# Nanobody design against Acinetobacter thiamine phosphate synthase

A helical glutamine stands out in this site on Acinetobacter thiamine phosphate synthase: the starting nanobody packs against it and hydrogen-bonds to both its side chain and its backbone. All structures and binding effects described here are computed predictions, not experimental findings.

Target sequence: TVHLKQSQLMSLHKGDLEVGVRFIAACHDAVSLQHAQQIGCDAVFVSPVKVTATHPDVSALGWDRFADLIEKCQIPVFALGGMSPDDLATAQQHGAYGLAGVRKFL

Starting nanobody: QVQLQESGGGLVQPGGSLRLSCAASGSSISGYLMGWYRQPPGKQREWVATIPTNGNPNYADSVKGRFAISRDNAKNTVYLQMNDLKPEDTAVYYCNARRGGRDSWGQGTQVTVSS

Backbone model:
Amino acid sequence: TVHLKQSQLMSLHKGDLEVGVRFIAACHDAVSLQHAQQIGCDAVFVSPVKVTATHPDVSALGWDRFADLIEKCQIPVFALGGMSPDDLATAQQHGAYGLAGVRKFL
Amino acid sequence: QVQLQESGGGLVQPGGSLRLSCAASGSSISGYLMGWYRQPPGKQREWVATIPTNGNPNYADSVKGRFAISRDNAKNTVYLQMNDLKPEDTAVYYCNARRGGRDSWGQGTQVTVSS
Repeated sequence: TVHLKQSQLMSLHKGDLEVGVRFIAACHDAVSLQHAQQIGCDAVFVSPVKVTATHPDVSALGWDRFADLIEKCQIPVFALGGMSPDDLATAQQHGAYGLAGVRKFL
Repeated sequence: QVQLQESGGGLVQPGGSLRLSCAASGSSISGYLMGWYRQPPGKQREWVATIPTNGNPNYADSVKGRFAISRDNAKNTVYLQMNDLKPEDTAVYYCNARRGGRDSWGQGTQVTVSS
């Protein structure tokens, strides 16, 4: 699976993705979400949902704005940014498939 | 604004099945995150299942494998198939539709699982 940063995603066009390879793109806004779908990504990370210590000056979406942002997205969405395992149910309530960036080996 | 009406609740014995329906009017559900929530006696409302516009459902752990949410956009209706019902599933079940930061709720339908 190939993970694209938003800047990499936005530099690619339909037909640029290698056939037979899975692509997951990081998206922070509606434009990048639309583009990821248009060029054929398999899923997206949407971030940041919560404020993180590593990027404390970046505005977090919160769950309400997260849900609004992804409401028309037709591919699976993973919530990213400030996630803990306890957030899975909330993410799924708001339309996400799952979480990303939550780390402890299960 | 979408308006929601639940139906299909009732009294059922443990192990039984019920199918809830949530009929929507006033707007197409095709653009909505649809869901079912329930409020057990004396408890707060809790999430049961959601089905986003892309059709990939999610479930609370307590109902996985027993409940199935589905949507029929052509009929403007969402369903909750409930199998292998248990006394702890007793609750008022509410349909929810979410779009643009707003939630719409139905009035609820009572499900009672008792011997």

Numbering runs sequentially along each chain, with no antibody scheme. The glutamine is target Q92, met by binder W47, T50 and N58. Elsewhere, the binder's CDR2 reaches target E71 and Q74, while CDR3 faces the acidic D64, D68 and E71. Each trial edits the best design so far, called the reference, which begins as the starting nanobody.

## 1. L33I, T53I and R99Y

Binder L33 rests on target H94 and G95, T53 hydrogen-bonds to Q74 and the E71 backbone, and R99 grazes E71. The variant underperforms the reference badly in silico and has no reliable pose. Isoleucine lacks the hydroxyl of T53, a plausible cost, though the edits cannot be separated.

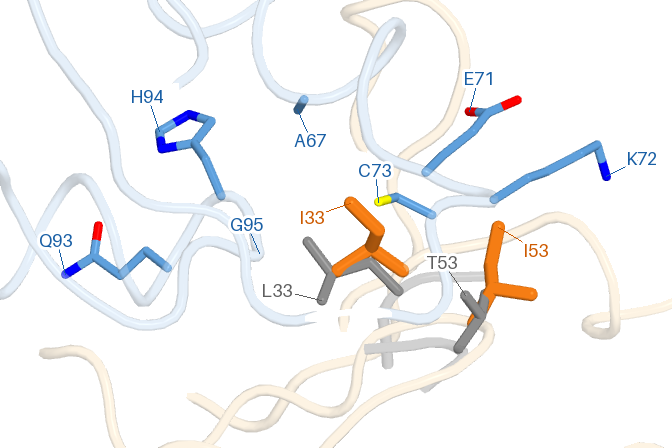
Binder edits L33I and T53I, with old side chains in gray and new ones in orange, appear near target E71, H94 and G95 in blue. The close-ups each come from a single predicted structure, whose polar contacts are dashed; the discussion ignores those that don't recur across predictions.

## 2. P52F and N58Y

Binder P52 sits against target G95, while N58 hydrogen-bonds to Q92 and the A96 backbone. This design is expected to be a much weaker binder. Its placement is uncertain; the rings may crowd the interface, and tyrosine probably cannot reproduce the short amide's bonds.

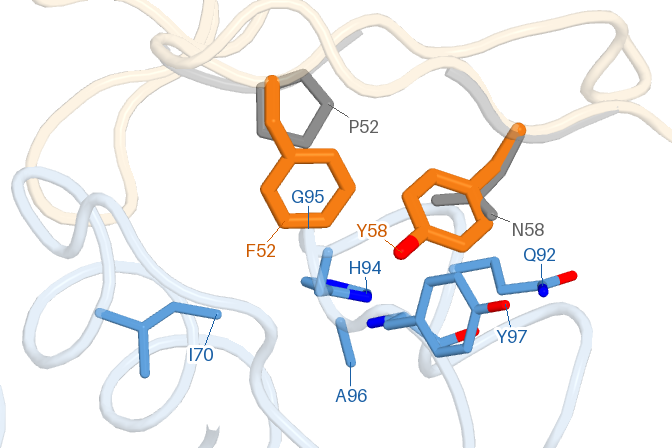
Binder edits N58Y and P52F are overlaid on the reference pose near target I70, Q92, G95 and A96.

## 3. R98H

In CDR3, binder R98 forms a salt bridge with target D64. With histidine there, the design underperforms by a wide margin in silico. No dependable pose emerges, likely because histidine is too short and too seldom charged to keep the bridge.

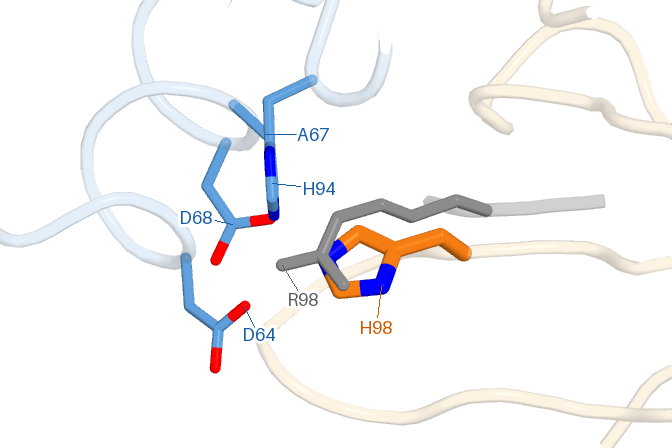
Binder edit R98H is shown with target D64 and D68.

## 4. L33Y, T50V and Y59N

Binder L33 contacts target H94 and G95, T50 bonds to the Q92 backbone and leans on Q93, and Y59 brushes Q92. Much weaker binding is expected, and the complex is unresolved. Valine keeps threonine's shape without its hydroxyl, which may matter, but either other edit could contribute.

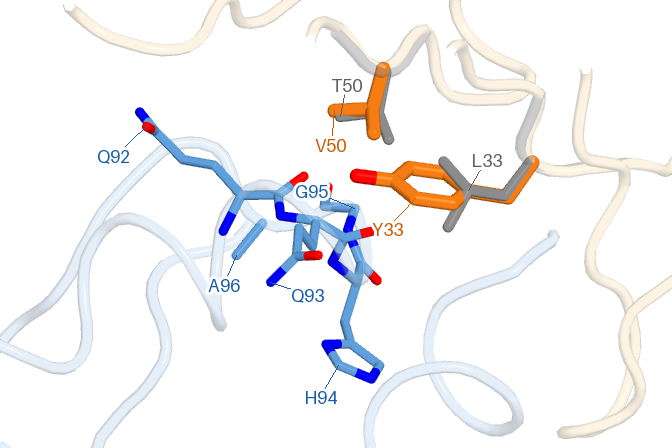
Binder edits L33Y and T50V are laid onto the reference pose beside target Q92, Q93, H94 and G95.

## 5. Y59H and G100K

Binder Y59 has only glancing contact with target Q92, and the G100 backbone hydrogen-bonds to E71. The pair outperforms the reference in silico, and both edits carry forward.

H59 still skims Q92, and K100 only grazes D68 and E71. Binder R99 gains a salt bridge with E71, while P52 loosens against G95. Added positive charge could suit this acidic helix, but this trial alone cannot credit either edit.

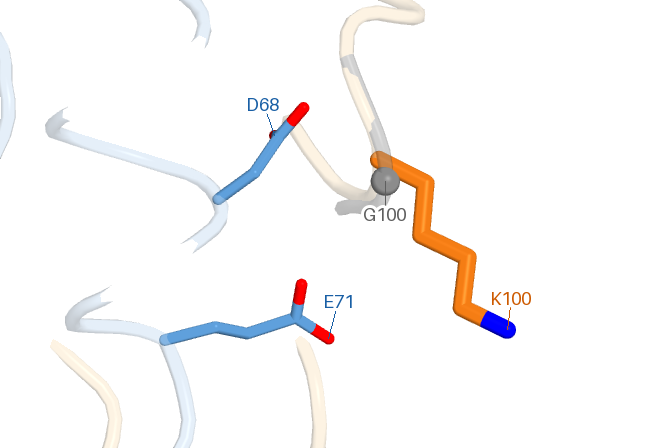
Binder edit G100K appears beside target D68 and E71.

## 6. P52K

Binder P52 now lies only lightly against target G95. The lysine variant is expected to be a weaker binder, so proline stays.

K52 bonds to the target C73 backbone and packs against G95, and binder N54, N58 and K100 gain hydrogen bonds. However, L33 leaves G95, N58 releases the Q92 side chain, and the R99 bridge to E71 breaks. The rearrangement may offset the gains in this background, though the contacts do not settle why.

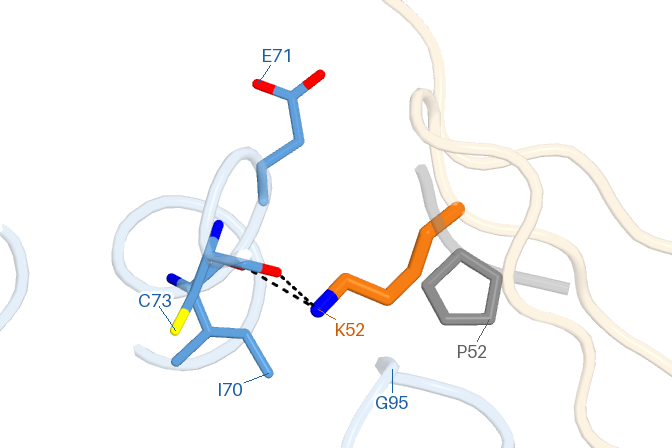
Binder edit P52K is shown among target I70, E71, C73 and G95.

## 7. N56G and N58Q

Binder N56 grazes target P76, and N58 links Q92 to the A96 backbone. In silico, the variant underperforms severely, with no trustworthy pose. Glutamine's extra carbon may push the amide out of register, and glycine may loosen the loop.

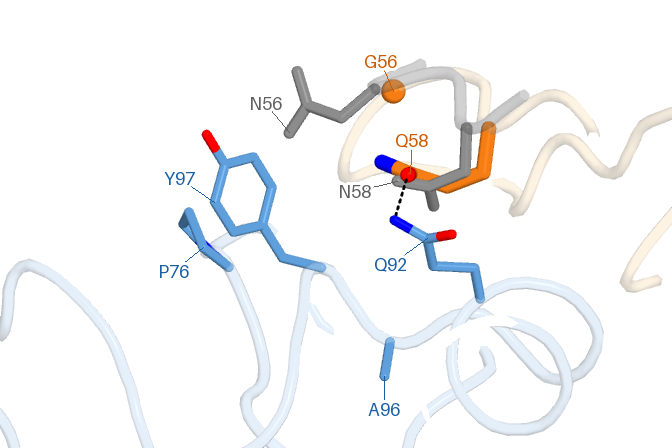
Binder edits N58Q and N56G appear near target P76, Q92 and A96.

## 8. N54F

Binder N54 lies against target Q74. Phenylalanine here is expected to make a far weaker binder. New contacts cannot be assigned; the loop, as arranged in this reference, may not accommodate a large nonpolar group.

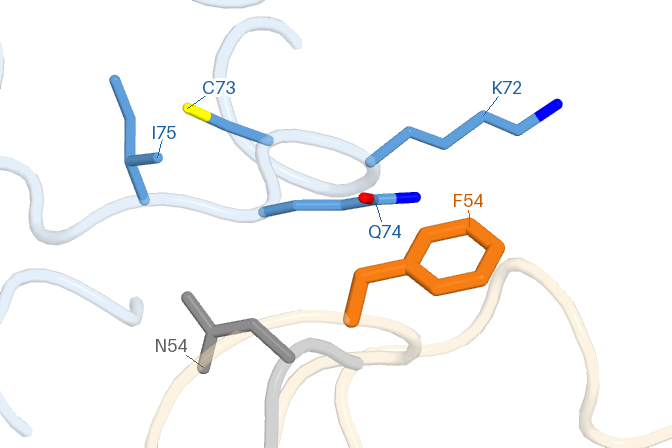
Binder edit N54F is shown with target K72 and Q74.

## 9. N54L

Leucine replaces the same binder asparagine beside target Q74. The design underperforms greatly in silico and lacks a settled pose. Since leucine is near asparagine in size, lost polarity or altered backbone preference may matter more than bulk in this setting.

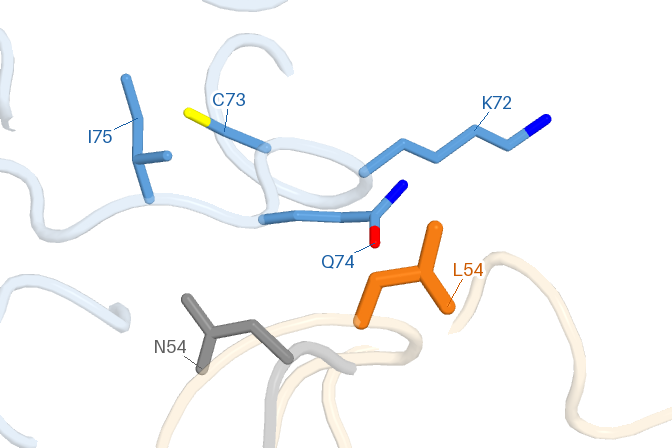
Binder edit N54L is shown with target K72, C73, Q74 and I75.

## 10. N54D and N58S

Binder N54 touches target Q74, while N58 bonds to Q92 and A96. Binding is expected to be far weaker, and no clear arrangement is predicted. Serine may be too short to span both partners, and aspartate adds negative charge near an already acidic helix.

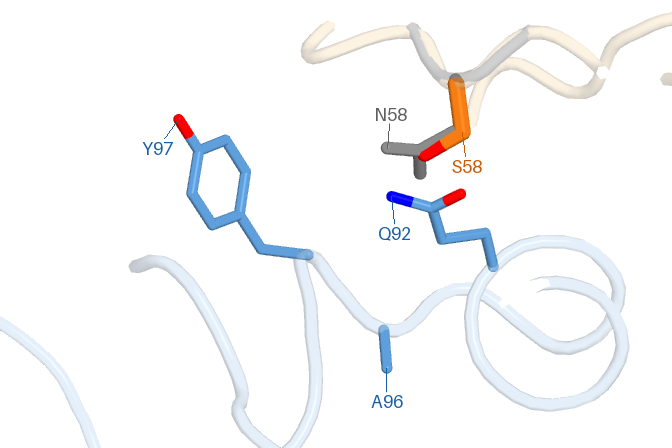
Binder edit N58S is overlaid on the reference pose near target Q92, A96 and Y97.

## 11. L33T and N58D

Binder L33 covers target H94 and G95, and N58 holds Q92 and the A96 backbone. Together the edits underperform heavily in silico, leaving the pose undetermined. Aspartate keeps asparagine's shape but cannot donate a side-chain hydrogen bond, and threonine offers less nonpolar surface than leucine; either could be responsible.

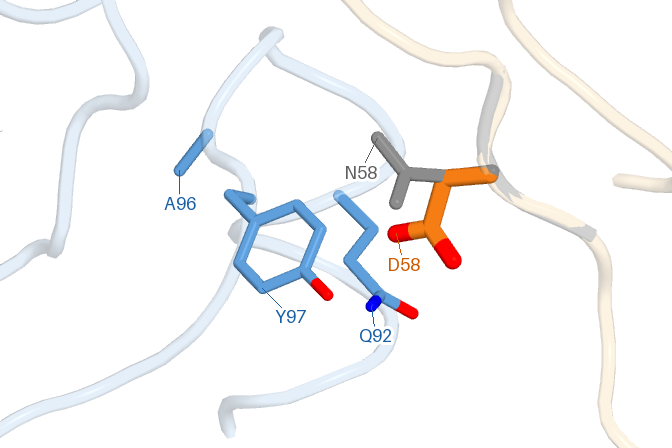
Binder edit N58D is laid onto the reference pose beside target Q92 and A96.

## 12. N58L

This edit changes only binder N58, which both packs against target Q92 and bonds to Q92 and A96. The result is expected to be a much weaker binder, without a reliable pose. Leucine can pack but has no polar tip, suggesting that the amide's hydrogen bonds are what count.

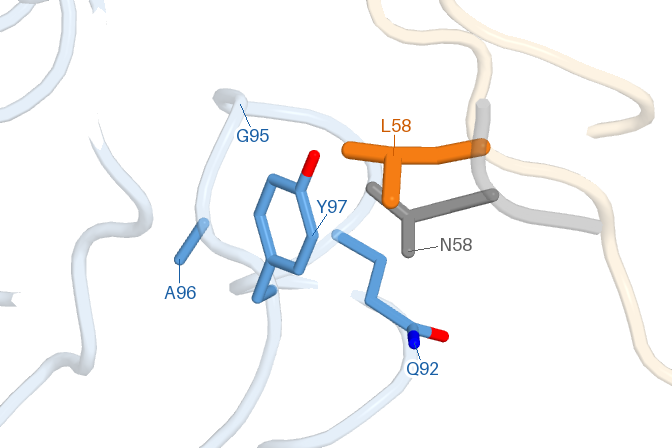
Binder edit N58L appears with target Q92, G95 and A96.

## 13. T50S, T53S and N54V

Binder T50 bonds to the target Q92 backbone and contacts Q93, T53 bonds to the E71 backbone, and N54 meets Q74. The variant underperforms sharply in silico and cannot be placed with confidence. Both hydroxyls survive, so the lost methyl groups or the branched, nonpolar valine are possible causes.

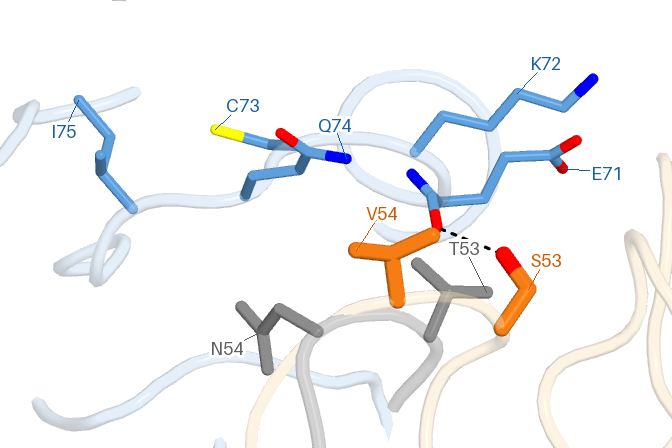
Binder edits N54V and T53S are shown near target E71, K72 and Q74.

## 14. K100G

Binder K100, which only skims target D68 and E71, returns to glycine. This design is expected to be a stronger binder and becomes the reference.

G100 regains its backbone bond to E71, while binder R99 loses its salt bridge. Glycine's flexibility probably helps the backbone approach the helix. Only Y59H now differs from the start, so that edit is favorable alone, although its faint contact with Q92 does not explain why.

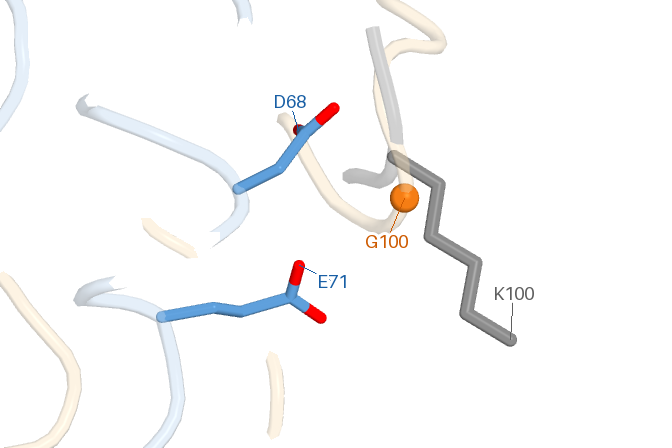
Binder edit K100G appears beside target D68 and E71.

## 15. P52K, N54F and H59E

Binder P52 grazes target G95, N54 rests on Q74, and H59 brushes Q92. The combination outperforms the reference by a large margin in silico, and all three edits carry forward.

The pose shifts. K52 hydrogen-bonds to the target backbone at I70, C73 and G95 and packs along I70, E71 and G95. F54 lies on K72 and Q74, while E59 has no lasting target contact. Binder Y37 and T50 gain bonds to Q93, and T53 now engages E71 through its own backbone, giving up its bond to the target's. Binder L33 leaves G95, and W47 leaves A89.

Lysine's ammonium group likely suits a cluster of backbone carbonyls, and the phenyl ring can cover the aliphatic stems of K72 and Q74. Yet P52K and N54F each underperform alone in the earlier reference. They may depend on each other, on E59 or on the restored G100.

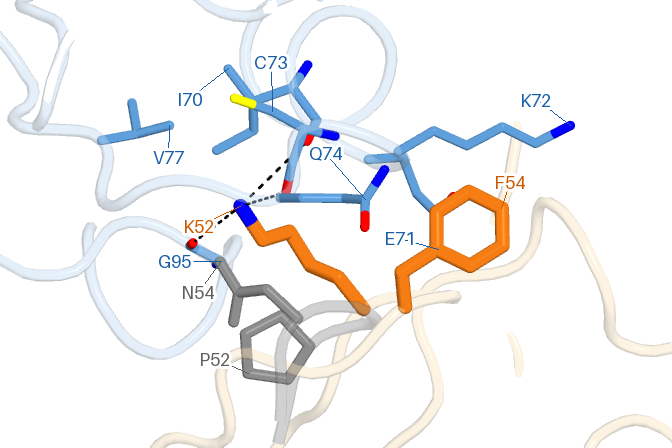
Binder edits P52K and N54F are shown among target I70, K72, C73, Q74 and G95.

## 16. T50Q, F54Y and N58L

Binder T50 bonds to the target backbone at Q92 and Q93, F54 covers K72 and Q74, and N58 bonds to the backbone at Q92 and A96. Far weaker binding is expected, with no credible pose. N58L is a likely contributor given trial 12, leaving the other edits' effects unknown.

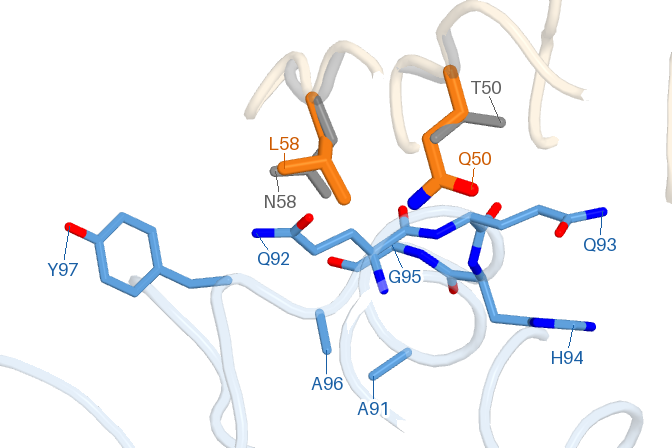
Binder edits T50Q and N58L are overlaid on the reference pose near target Q92, Q93 and A96.

## 17. K52H

Binder K52 ties together the backbones of target I70, C73 and G95. Histidine underperforms it by a long way in silico.

H52 keeps only the I70 bond and the G95 packing. Binder T50 loses its bond to Q93 and T53 its bonds to E71, and gains elsewhere, including an R98 bridge to D68, do not compensate. The ring probably lacks the reach and charge to satisfy the carbonyl cluster.

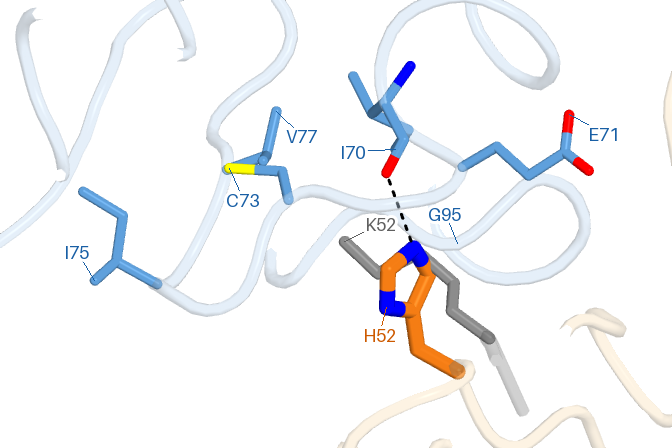
Binder edit K52H appears among target I70, C73 and G95.

## 18. L33T, K52F and N56D

Binder L33 touches target H94, K52 bonds to I70, C73 and G95, and N56 skims C73, Q74 and I75. This variant is expected to be a much weaker binder, and its pose is unresolved. Phenylalanine cannot supply lysine's hydrogen bonds, a probable cost, though the other edits may add to it.

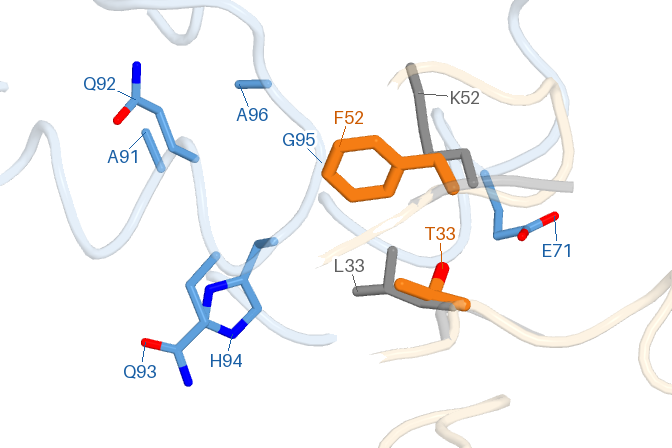
Binder edits K52F and L33T are laid onto the reference pose near target E71, H94 and G95.

## What this target wants from a binder

The best design is that of trial 15, carrying P52K, N54F and Y59E relative to the start. It far outperforms the start in silico, with a confidently predicted interface.

Final sequence: QVQLQESGGGLVQPGGSLRLSCAASGSSISGYLMGWYRQPPGKQREWVATIKTFGNPNEADSVKGRFAISRDNAKNTVYLQMNDLKPEDTAVYYCNARRGGRDSWGQGTQVTVSS

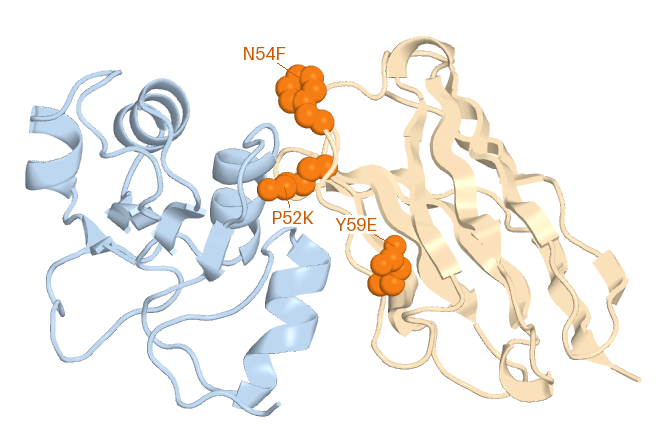
The whole final complex shows the target in pale blue and the binder in pale orange, with side chains that differ from the start as orange spheres.

The predictions favor a binder whose CDR2 hydrogen-bonds to exposed target backbone. That means a long, charged lysine at 52 for target I70, C73 and G95, a short asparagine amide at 58 for Q92 and A96, and a threonine hydroxyl at 50 for Q92 and Q93. Binder K52 is favored in company with F54, which covers target K72 and Q74, and with E59, so the three are best kept together.

Around this core, the favored design places nonpolar L33 on target H94, aromatic W47 on Q92 and Q93, Y37 on Q93, and T53 on E71. In CDR3, the predictions prefer arginine at 98 for target D64 and glycine at 100, whose backbone bonds to D68 in the final pose.

They disfavor histidine at binder 52 or 98, lysine at 100, and a nonpolar residue introduced alone at 54 in the P52 loop. Every variant that replaces binder N58, L33 or T50 underperforms greatly in silico, though of these only N58 is tested by itself.